# Reading the interface of a minibinder against GTPase Era

The starting design is an 81-residue helical minibinder against the GTPase Era from Eubacteriales.

Target sequence: MAKKFKSGFVTLIGRPNVGKSTLMNMLIGEKISIISSKPQTTRNKIQTILTTDNAQVVFIDTPGLHTAKSKLGEYMVKSAETTMNDVDLVLYLIEPFEKIKDSDKAILERLKNVTTPVFLVINKIDTINKEELFKVISSYREVYDFKEIRHISALKQQNKEDLLKYIVNYLPEGP

Starting binder: DEELKENIELVLAIEKQFLKEVRKFRKKTKKEGDDELFRSYRDSVIPIFDRIAKYVLPDNPEIAEKLYEEFERKAKAIEKE

This is the structural model for those sequences.
């Protein structure tokens, strides 16, 4: 009867090689308009827009968050923090390792400056068992107050609809 | 300048896709006789387009506003097509 339509801006962050591109492809499927492939500025860009029957989800690229090893990298990290505060939801994608890598520790430190809700998304669950997953969840829970913790396999397309449901439920409702 | 032109073209490409989705939704809801559902959907898309235009054109708010106004006009006109 009264259908609730959701829309908002979401950014996906994480270390290189955690599966960000694979996750994006998994979420997008065949329901999407592809946005410009040409980089135009150092500002973050709309990567894609996911349109479903009940939502418009605008995905924003937030490069350069994981480390700052130069003065240019420092400027890009500050820009990423500003961008994350301007979106409705941050998806922080990790690999399923109990020990938090130094580059993830750097990201988590930067997330302390972010007021936008953060979902922890544990990828590659096809490579671990439930006991290992619990240890990963426990480890990350101790270091940041995530709004949600979800687990997926982007490669095997496991839990795609669960993750999308949680994303959409969190986005602002239209008028 | 070339950056501004490219950003306007991006917003226009997004407009085209959003209008396509609004027309698709209108055909579905018109077949089912549910004008209220169509208006609810249309009205949810308009504000996100406004936000997109402002995000893409942060240094040209007057252009973003014109693009938003044109989109709103076109989206509302779809109901009567």
């Amino acid at each position: 009867m009264a259908k609730k339509f959701k829309s908002g801006f979401v950014t996906l962050i994480g270390r290189p090689n955690v599966g960000k591109s694979t996750l994006m492809n998994m979420l997008i499927g065949e329901k999407i308009s592809i946005i410009s492939s040409k980089p135009q500025t150092t500002r973050n860009k709309i990567q894609t827009i996911l349109t479903t029957d009940n939502a418009q989800v605008v995905f924003i690229d937030t490069p350069g968050l994981h480390t700052a090893k130069s003065k240019l990298g420092e400027y890009m990290v500050k820009s990423a923090e500003t961008t994350m505060n301007d979106v409705d939801l941050v998806l922080y994608l990790i690999e399923p390792f109990e020990k938090i890598k130094d580059s993830d520790k750097a990201i988590l430190e930067r997330l302390k400056n972010v007021t936008t809700p953060v979902f922890l998304v544990i990828n590659k669950i096809d490579t671990i068992n439930k006991e290992e997953l619990f240890k990963v969840i426990s480890s990350y829970r101790e270091v940041y107050d995530f709004k949600e913790i979800r687990h997926i396999s982007a490669l095997k397309q496991q839990n795609k609809e669960d993750l999308l449901k949680y994303i959409v439920n969190y986005l602002p409702e239209g008028p | 300048d070339e950056e501004l032109k490219e950003n306007i073209e991006l917003v226009l490409a997004i407009e085209k896709q959003f209008l396509k989705e609004v027309r698709k939704f209108r055909k579905k809801t018109k077949k089912e006789g549910d004008d209220e559902l169509f208006r609810s959907y249309r009205d949810s898309v308009i504000p996100i387009f406004d936000r997109i235009a402002k995000y893409v054109l942060p240094d040209n708010p007057e252009i973003a506003e014109k693009l938003y106004e044109e989109f709103e006009r076109k989206a509302k006109a779809i109901e009567k097509e």

Binder helix 2 lays I48, I52 and Y55 across the target's strands, around F9, V58 and I60, while binder R51 pairs with target D88. Binder F25, L37, S40, Y41 and S44 surround target F5. Helix 1 runs alongside, with I14 and F18 against target I49.

All structures and binding outcomes here come from computation, and none has been measured. Each mutant is built on and compared with the reference, meaning the best design so far. Substitutions are always in the binder.

## 1. F18D, Y41R, S44N, R51H

F18 touches target I49, Y41 and S44 flank target F5, and R51 pairs with target D88. Together, the substitutions are predicted to strongly destabilize the complex. No reliable pose emerges. Replacing two aromatics with charged residues probably costs nonpolar surface, and histidine is a poor stand-in for arginine's reach and charge.

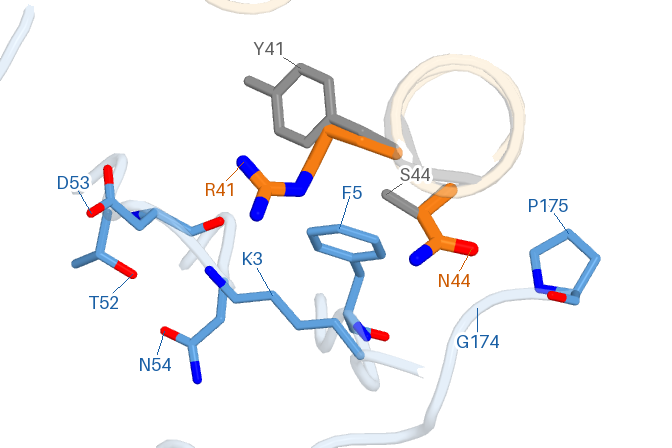
Y41R and S44N overlaid on the reference pose near target F5 and P175, with old side chains gray, new ones orange and target residues blue. Here and below, any dashes link polar atoms that lie close in one sampled model; the discussion ignores those that don't recur across predictions.

## 2. Q17K, S44G

Q17 has no steady target contact, and S44 rests against target F5. What this pair does, basically, is reduce predicted binding. K17 reaches target I32, but G44 only grazes target F5, which also loses binder F25, L37 and S40. The thinner cover over F5 may go uncompensated in this mutant.

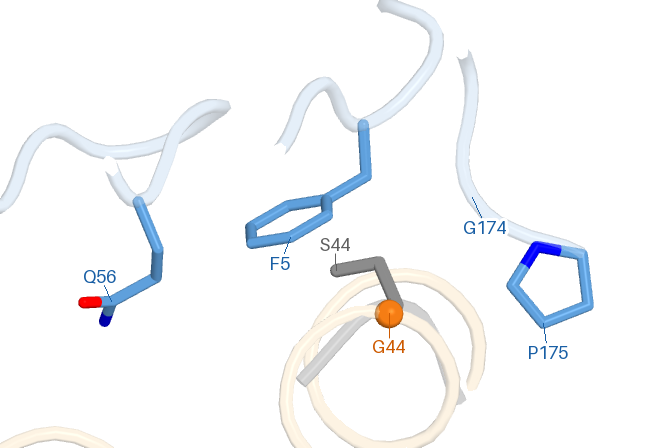
S44G beside target F5, Q56 and P175.

## 3. E6F, L10K, F18Y, I48F

E6 has no steady partner, L10 brushes target S36, F18 meets target I49, and I48 sits on target S7, G8, F9, Q56 and V58. The mutant shows a large loss in predicted affinity. F48 keeps the same neighbors and Y18 adds a hydrogen bond to target Q56, so those contacts don't explain it. The bulkier F48 may fit less well, and binder F25 and S40 leave target F5.

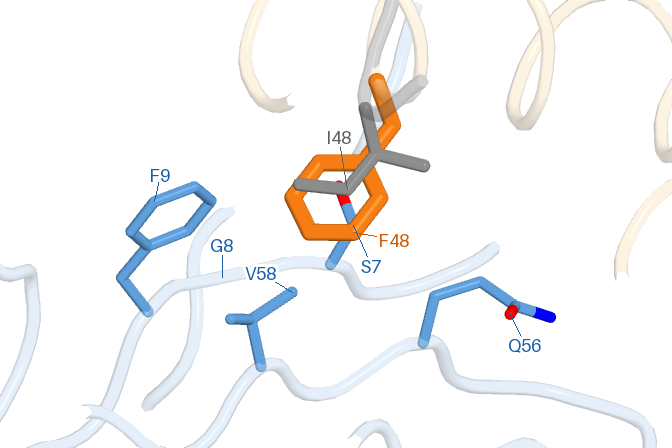
I48F against target S7, G8, F9, Q56 and V58.

## 4. E3S, F18Y, S40A, S44A

E3 contacts target T41, F18 lies on target I49, and both serines border target F5. Judged against the reference, these substitutions confer greatly diminished binding in the model. The binder's placement becomes uncertain, and no single cause stands out among these fairly mild changes.

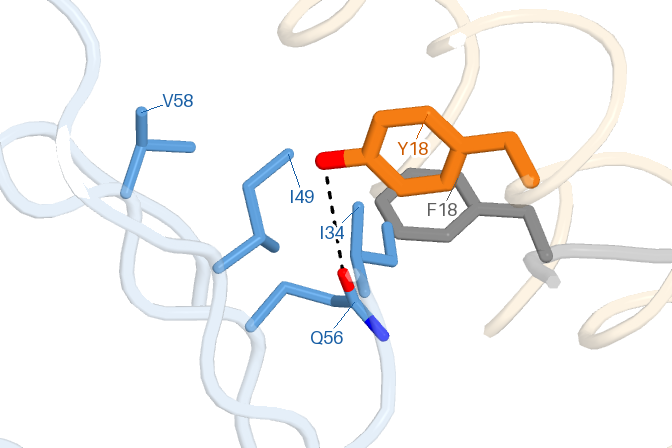
F18Y near target I34, I49, Q56 and V58.

## 5. E6S, L10I, I14S, D59Q

E6 and L10 make little contact, I14 leans on target I49, and D59 forms a salt bridge with target R43. The set appears to impair predicted binding severely, leaving no dependable pose. Serine cannot reproduce isoleucine's hydrophobic contact, and glutamine lacks the charge for the bridge, so either could contribute.

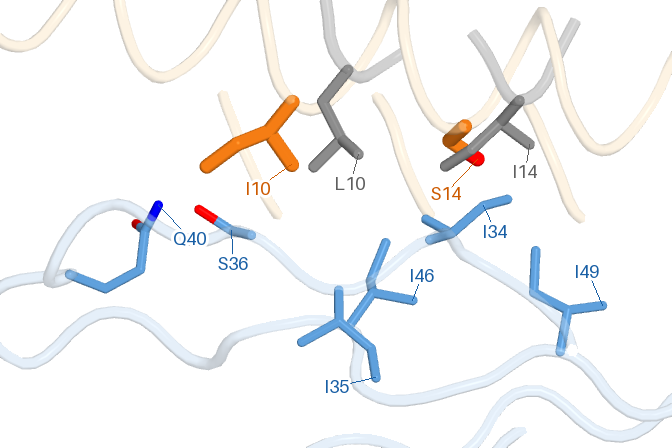
L10I and I14S near target I34, S36, I46 and I49.

## 6. I14V, F18N, F25Y, I48V

I14 and F18 share target I49, F25 touches target F5, and I48 covers the strands around target F9. With these substitutions, the binder's modelled hold loosens greatly. The pose shifts: V48 leaves target F9 and V58 for F5 and K6, and V14 scarcely reaches target I49, although N18 hydrogen-bonds to target Q56. Shortening both isoleucines plausibly lets the helices slide.

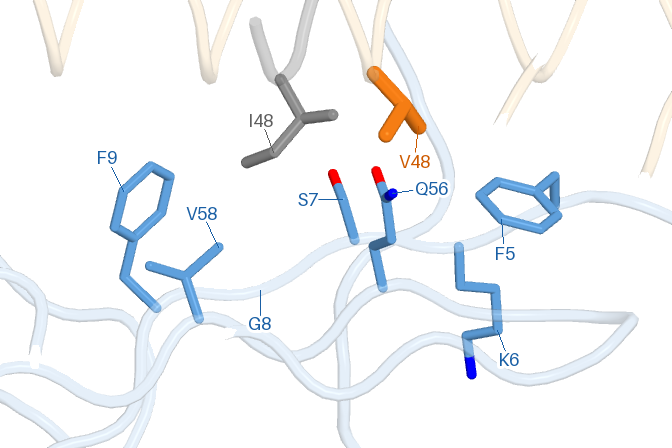
I48V among target F5, K6, S7, F9 and V58.

## 7. E6D, E21A, S44D, I48L

E6 has no steady partner, E21 lies on target T51, S44 on target F5, and I48 on the strands. The predicted outcome is a heavily destabilized complex, with no trustworthy pose. Aspartate puts a charge beside the target's F5 ring, and leucine branches differently from isoleucine, which may matter in a snug site.

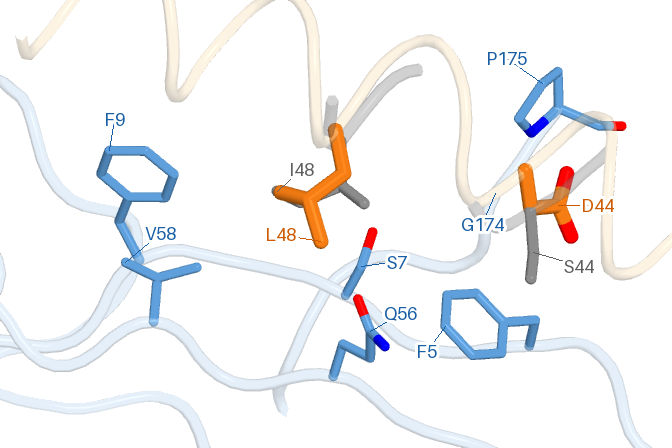
I48L and S44D near target F5, F9, V58 and P175.

## 8. F18H, Y41L

F18 contacts target I49, while Y41 touches target F5 and hydrogen-bonds to target Q56. These two substitutions sharply reduce predicted binding. H18 trades target I49 for a hydrogen bond to Q56. L41 still touches target F5, but binder L37 and S40 no longer do. Leucine may be too small to replace tyrosine's broad ring.

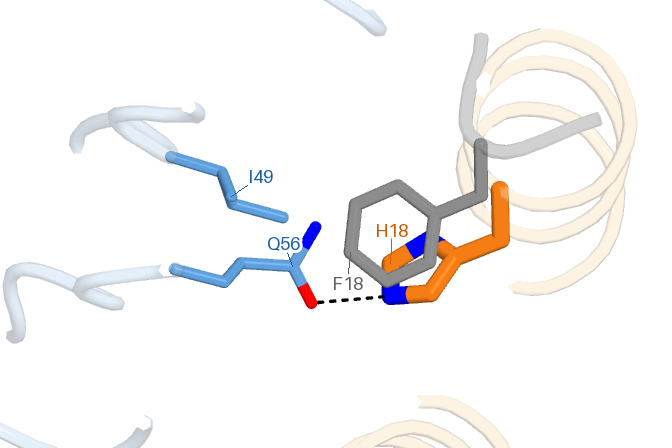
F18H with target I49 and Q56.

## 9. L10V, E21L, F25Q, L37S

L10 skims target S36, E21 meets target T51, and F25 and L37 both touch target F5. After these changes, the binder is expected to lose affinity relative to the reference. V10 finds target Q40 and L21 keeps T51, but Q25 and S37 have no steady partners, and I14 slips off target I49. Lost hydrophobic contact is the likely cost.

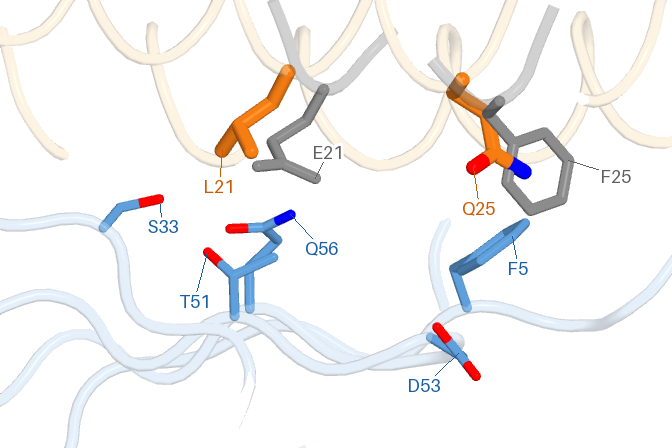
E21L and F25Q near target F5, T51 and D53.

## 10. E3H, F18L, F25E, D59S

The original residues contact target T41, I49, F5 and R43, respectively. Against the reference, this set confers much weaker predicted binding, and the pose is unresolved. E25 would bring a negative charge near target F5 and the acidic D53, while S59 gives up a salt bridge. Both are reasonable suspects.

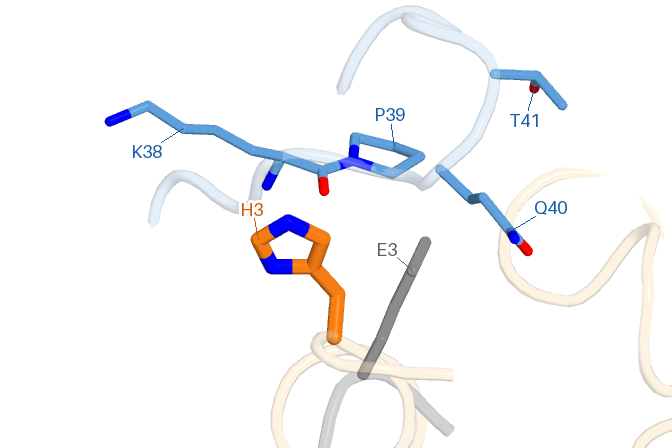
E3H near target K38, P39, Q40 and T41.

## 11. E3A, E6S, I48L, R51M

E3 touches target T41, E6 has no steady partner, and I48 sits on the strands. R51 lies over target F9, bonding to the target's D86 backbone and D88 side chain. The substitutions appear to impair modelled binding badly, with no convincing placement. Methionine can mimic arginine's nonpolar stem but not its charged tip, and I48L may add a shape mismatch.

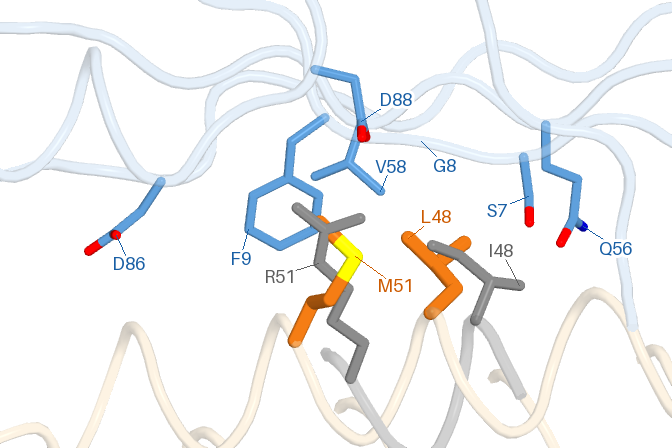
I48L and R51M near target F9, V58, D86 and D88.

## 12. Y41E, I48Q

Y41 contacts target F5 and Q56, and I48 contacts target F9, V58 and their neighbors. With this pair, the predicted hold on the target loosens drastically. The model cannot settle on a pose, probably because polar groups now face nonpolar target surface at both sites.

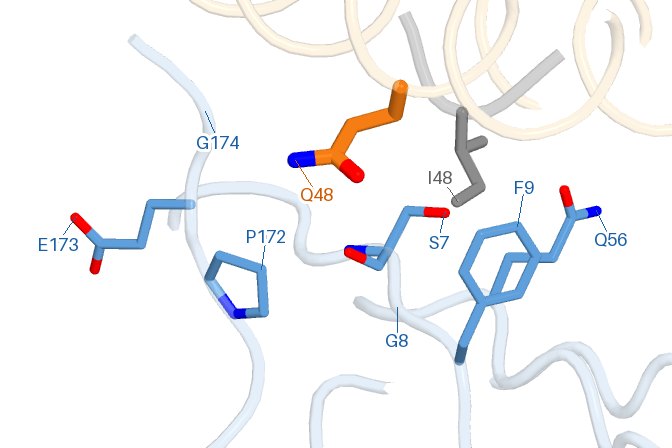
I48Q near target S7, G8, F9 and Q56.

## 13. Q17I, R51M, Y55L, D59E

Q17 has no steady contact, R51 and D59 pair with target D88 and R43, and Y55 spans target F9, I46 and I60. The combination is computed to strongly destabilize the complex, and no credible pose remains. Losing R51's charge along with Y55's wide ring likely undermines this end of helix 2.

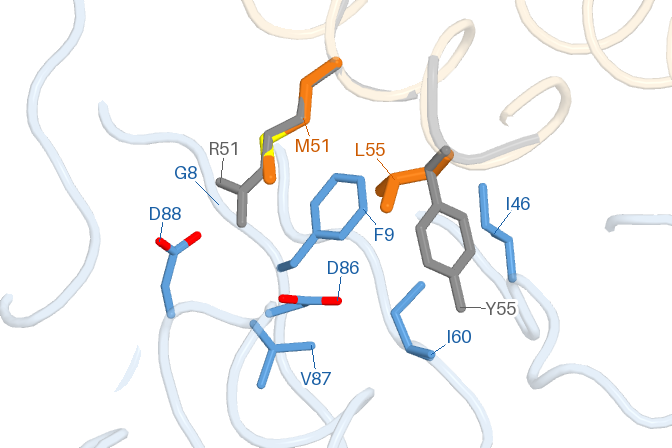
Y55L and R51M overlaid on the reference pose near target F9, I46, I60 and D88.

## 14. K28R, V45M

K28, on helix 1, only just reaches target D53, and V45, on helix 2, only just reaches target Q56. What these substitutions do is boost predicted binding. R28 forms a salt bridge with D53, and M45 settles against Q56. Longer side chains seem to close gaps at the edge of the interface, though their separate contributions are unknown. Both carry forward in the new reference.

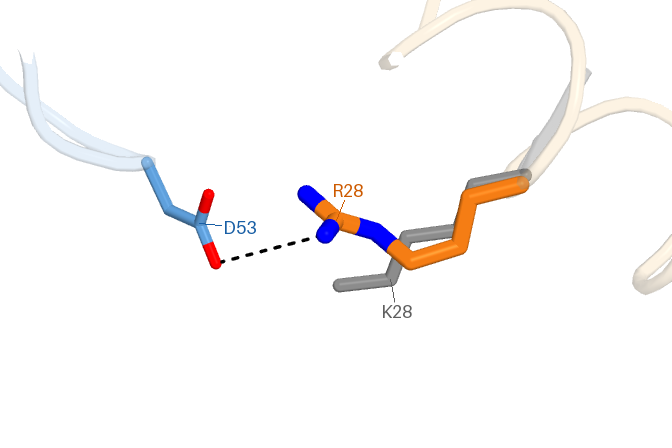
K28R with target D53.

## 15. E2K, F25Q, Y41K, V56I

E2 has no steady partner, F25 and Y41 touch target F5, and V56 grazes target I46. The mutant shows a steep drop in predicted affinity against the new reference. I56 makes fuller contact with target I46, but Q25 and K41 leave target F5 and merely brush D53. Stripping both aromatic rings probably outweighs that gain.

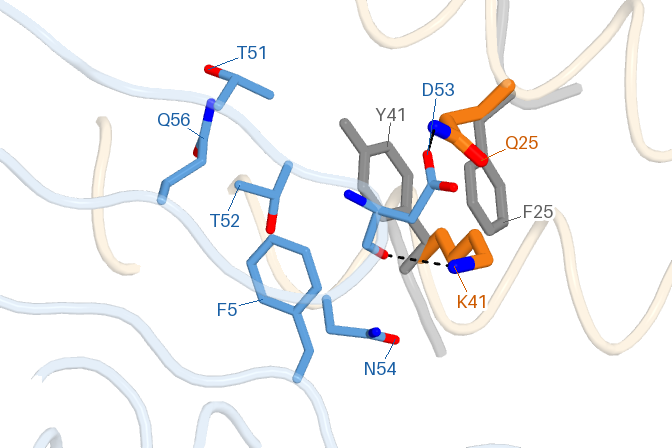
Y41K and F25Q near target F5, D53 and Q56.

## 16. E21Q, D34N, L37E, M45V

E21 touches target T51, D34 has no steady contact, L37 meets target K3 and F5, and M45 lies on target Q56. Compared with the reference, these changes confer far poorer modelled binding. E37 gains a salt bridge to target K3, but V45 hardly reaches Q56, and R28 loses its bridge to target D53. Undoing the contacts gained in mutant 14 may account for part of the loss.

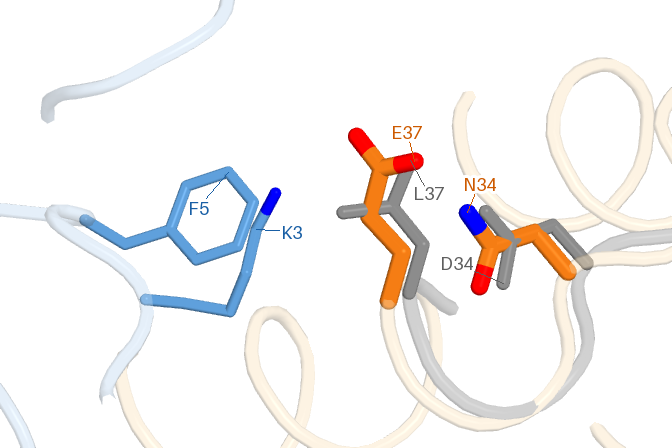
L37E and D34N near target K3 and F5.

## 17. E6H, F25Y, R28Y, I48S

E6 grazes target P39, F25 touches target F5, R28 pairs with target D53, and I48 covers the strands. This set appears to impair predicted binding severely, and the pose is undetermined. Serine would leave the surface around target F9 and V58 poorly covered, and tyrosine cannot supply R28's charge.

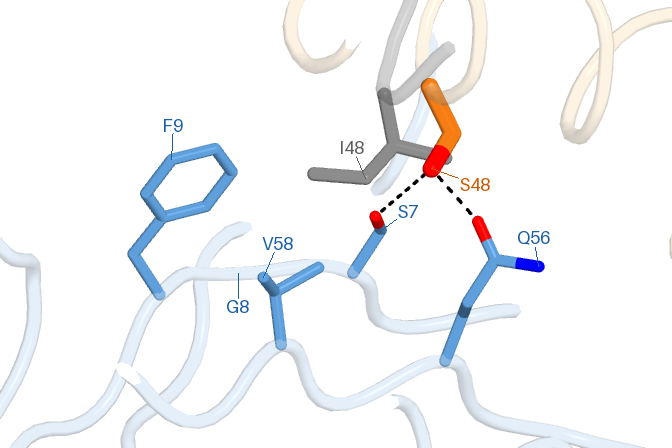
I48S against target S7, G8, F9, Q56 and V58.

## 18. E6D, Q17K, F18N, S44G

E6 grazes target P39, Q17 has no steady partner, F18 touches target I49, and S44 touches target F5. With these substitutions, the binder's predicted hold tightens, and all four are kept. D6 forms a salt bridge with target K38, K17 lies along target S33 and I34, and N18 hydrogen-bonds to target Q56. G44 makes little contact, and binder L37 and S40 leave target F5, but M45 now reaches it.

Q17K and S44G fare worse in mutant 2, as does F18N in mutant 6, so context evidently matters. Here I14 and I48 are intact, and M45 may make up for the lost cover over target F5.

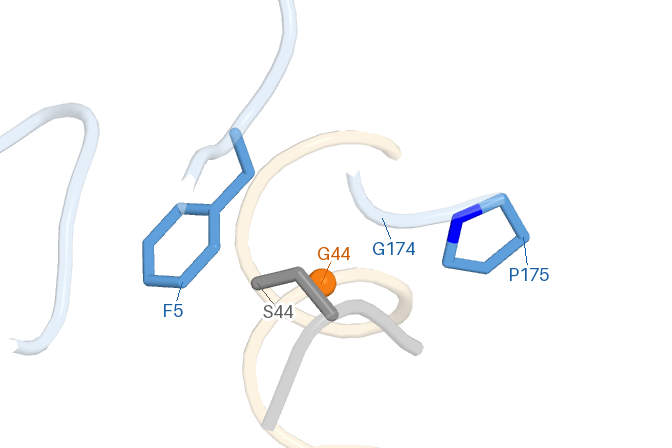
S44G beside target F5, G174 and P175.

## The final design and what Era wants

Mutant 18 is the best overall, with a confidently modelled interface and far better predicted binding than the start. It carries E6D, Q17K, F18N, K28R, S44G and V45M.

Final binder: DEELKDNIELVLAIEKKNLKEVRKFRKRTKKEGDDELFRSYRDGMIPIFDRIAKYVLPDNPEIAEKLYEEFERKAKAIEKE

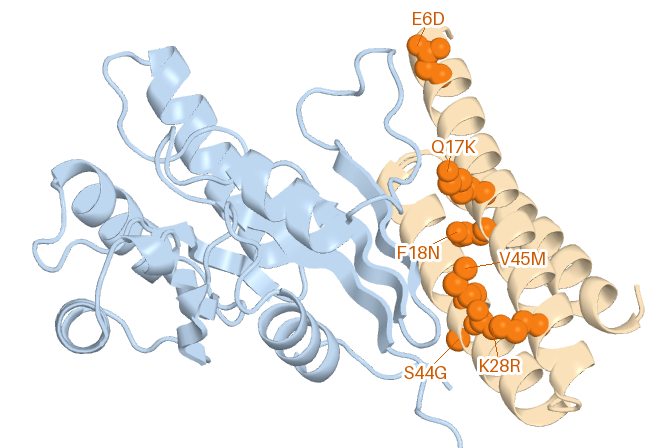
The final complex, with the target pale blue, the binder pale orange and side chains that differ from the start as orange spheres.

The predictions favor a hydrophobic center on the target's strands: binder I48, I52 and Y55 over target F9, V58 and I60, with binder I14 against target I49. They also favor keeping the aromatic F25 and Y41, and a long nonpolar M45 reaching target F5, T51 and Q56. Every mutant that alters I48, Y41 or F25 fares worse, although none changes one of them alone, and I52 is untested.

Around that center, the predictions favor polar residues matched to their partners: binder R51 and R28 for target D88 and D53, binder D6 and E9 for target K38, and binder N18 for target Q56. Positions 18 and 44 can accept smaller side chains in a suitable background.

The changes to avoid, going by these models, are reshaping I48, putting charges at positions 25 or 41, and removing either arginine's charge. A new edge contact is a poor trade if it comes at the expense of established packing.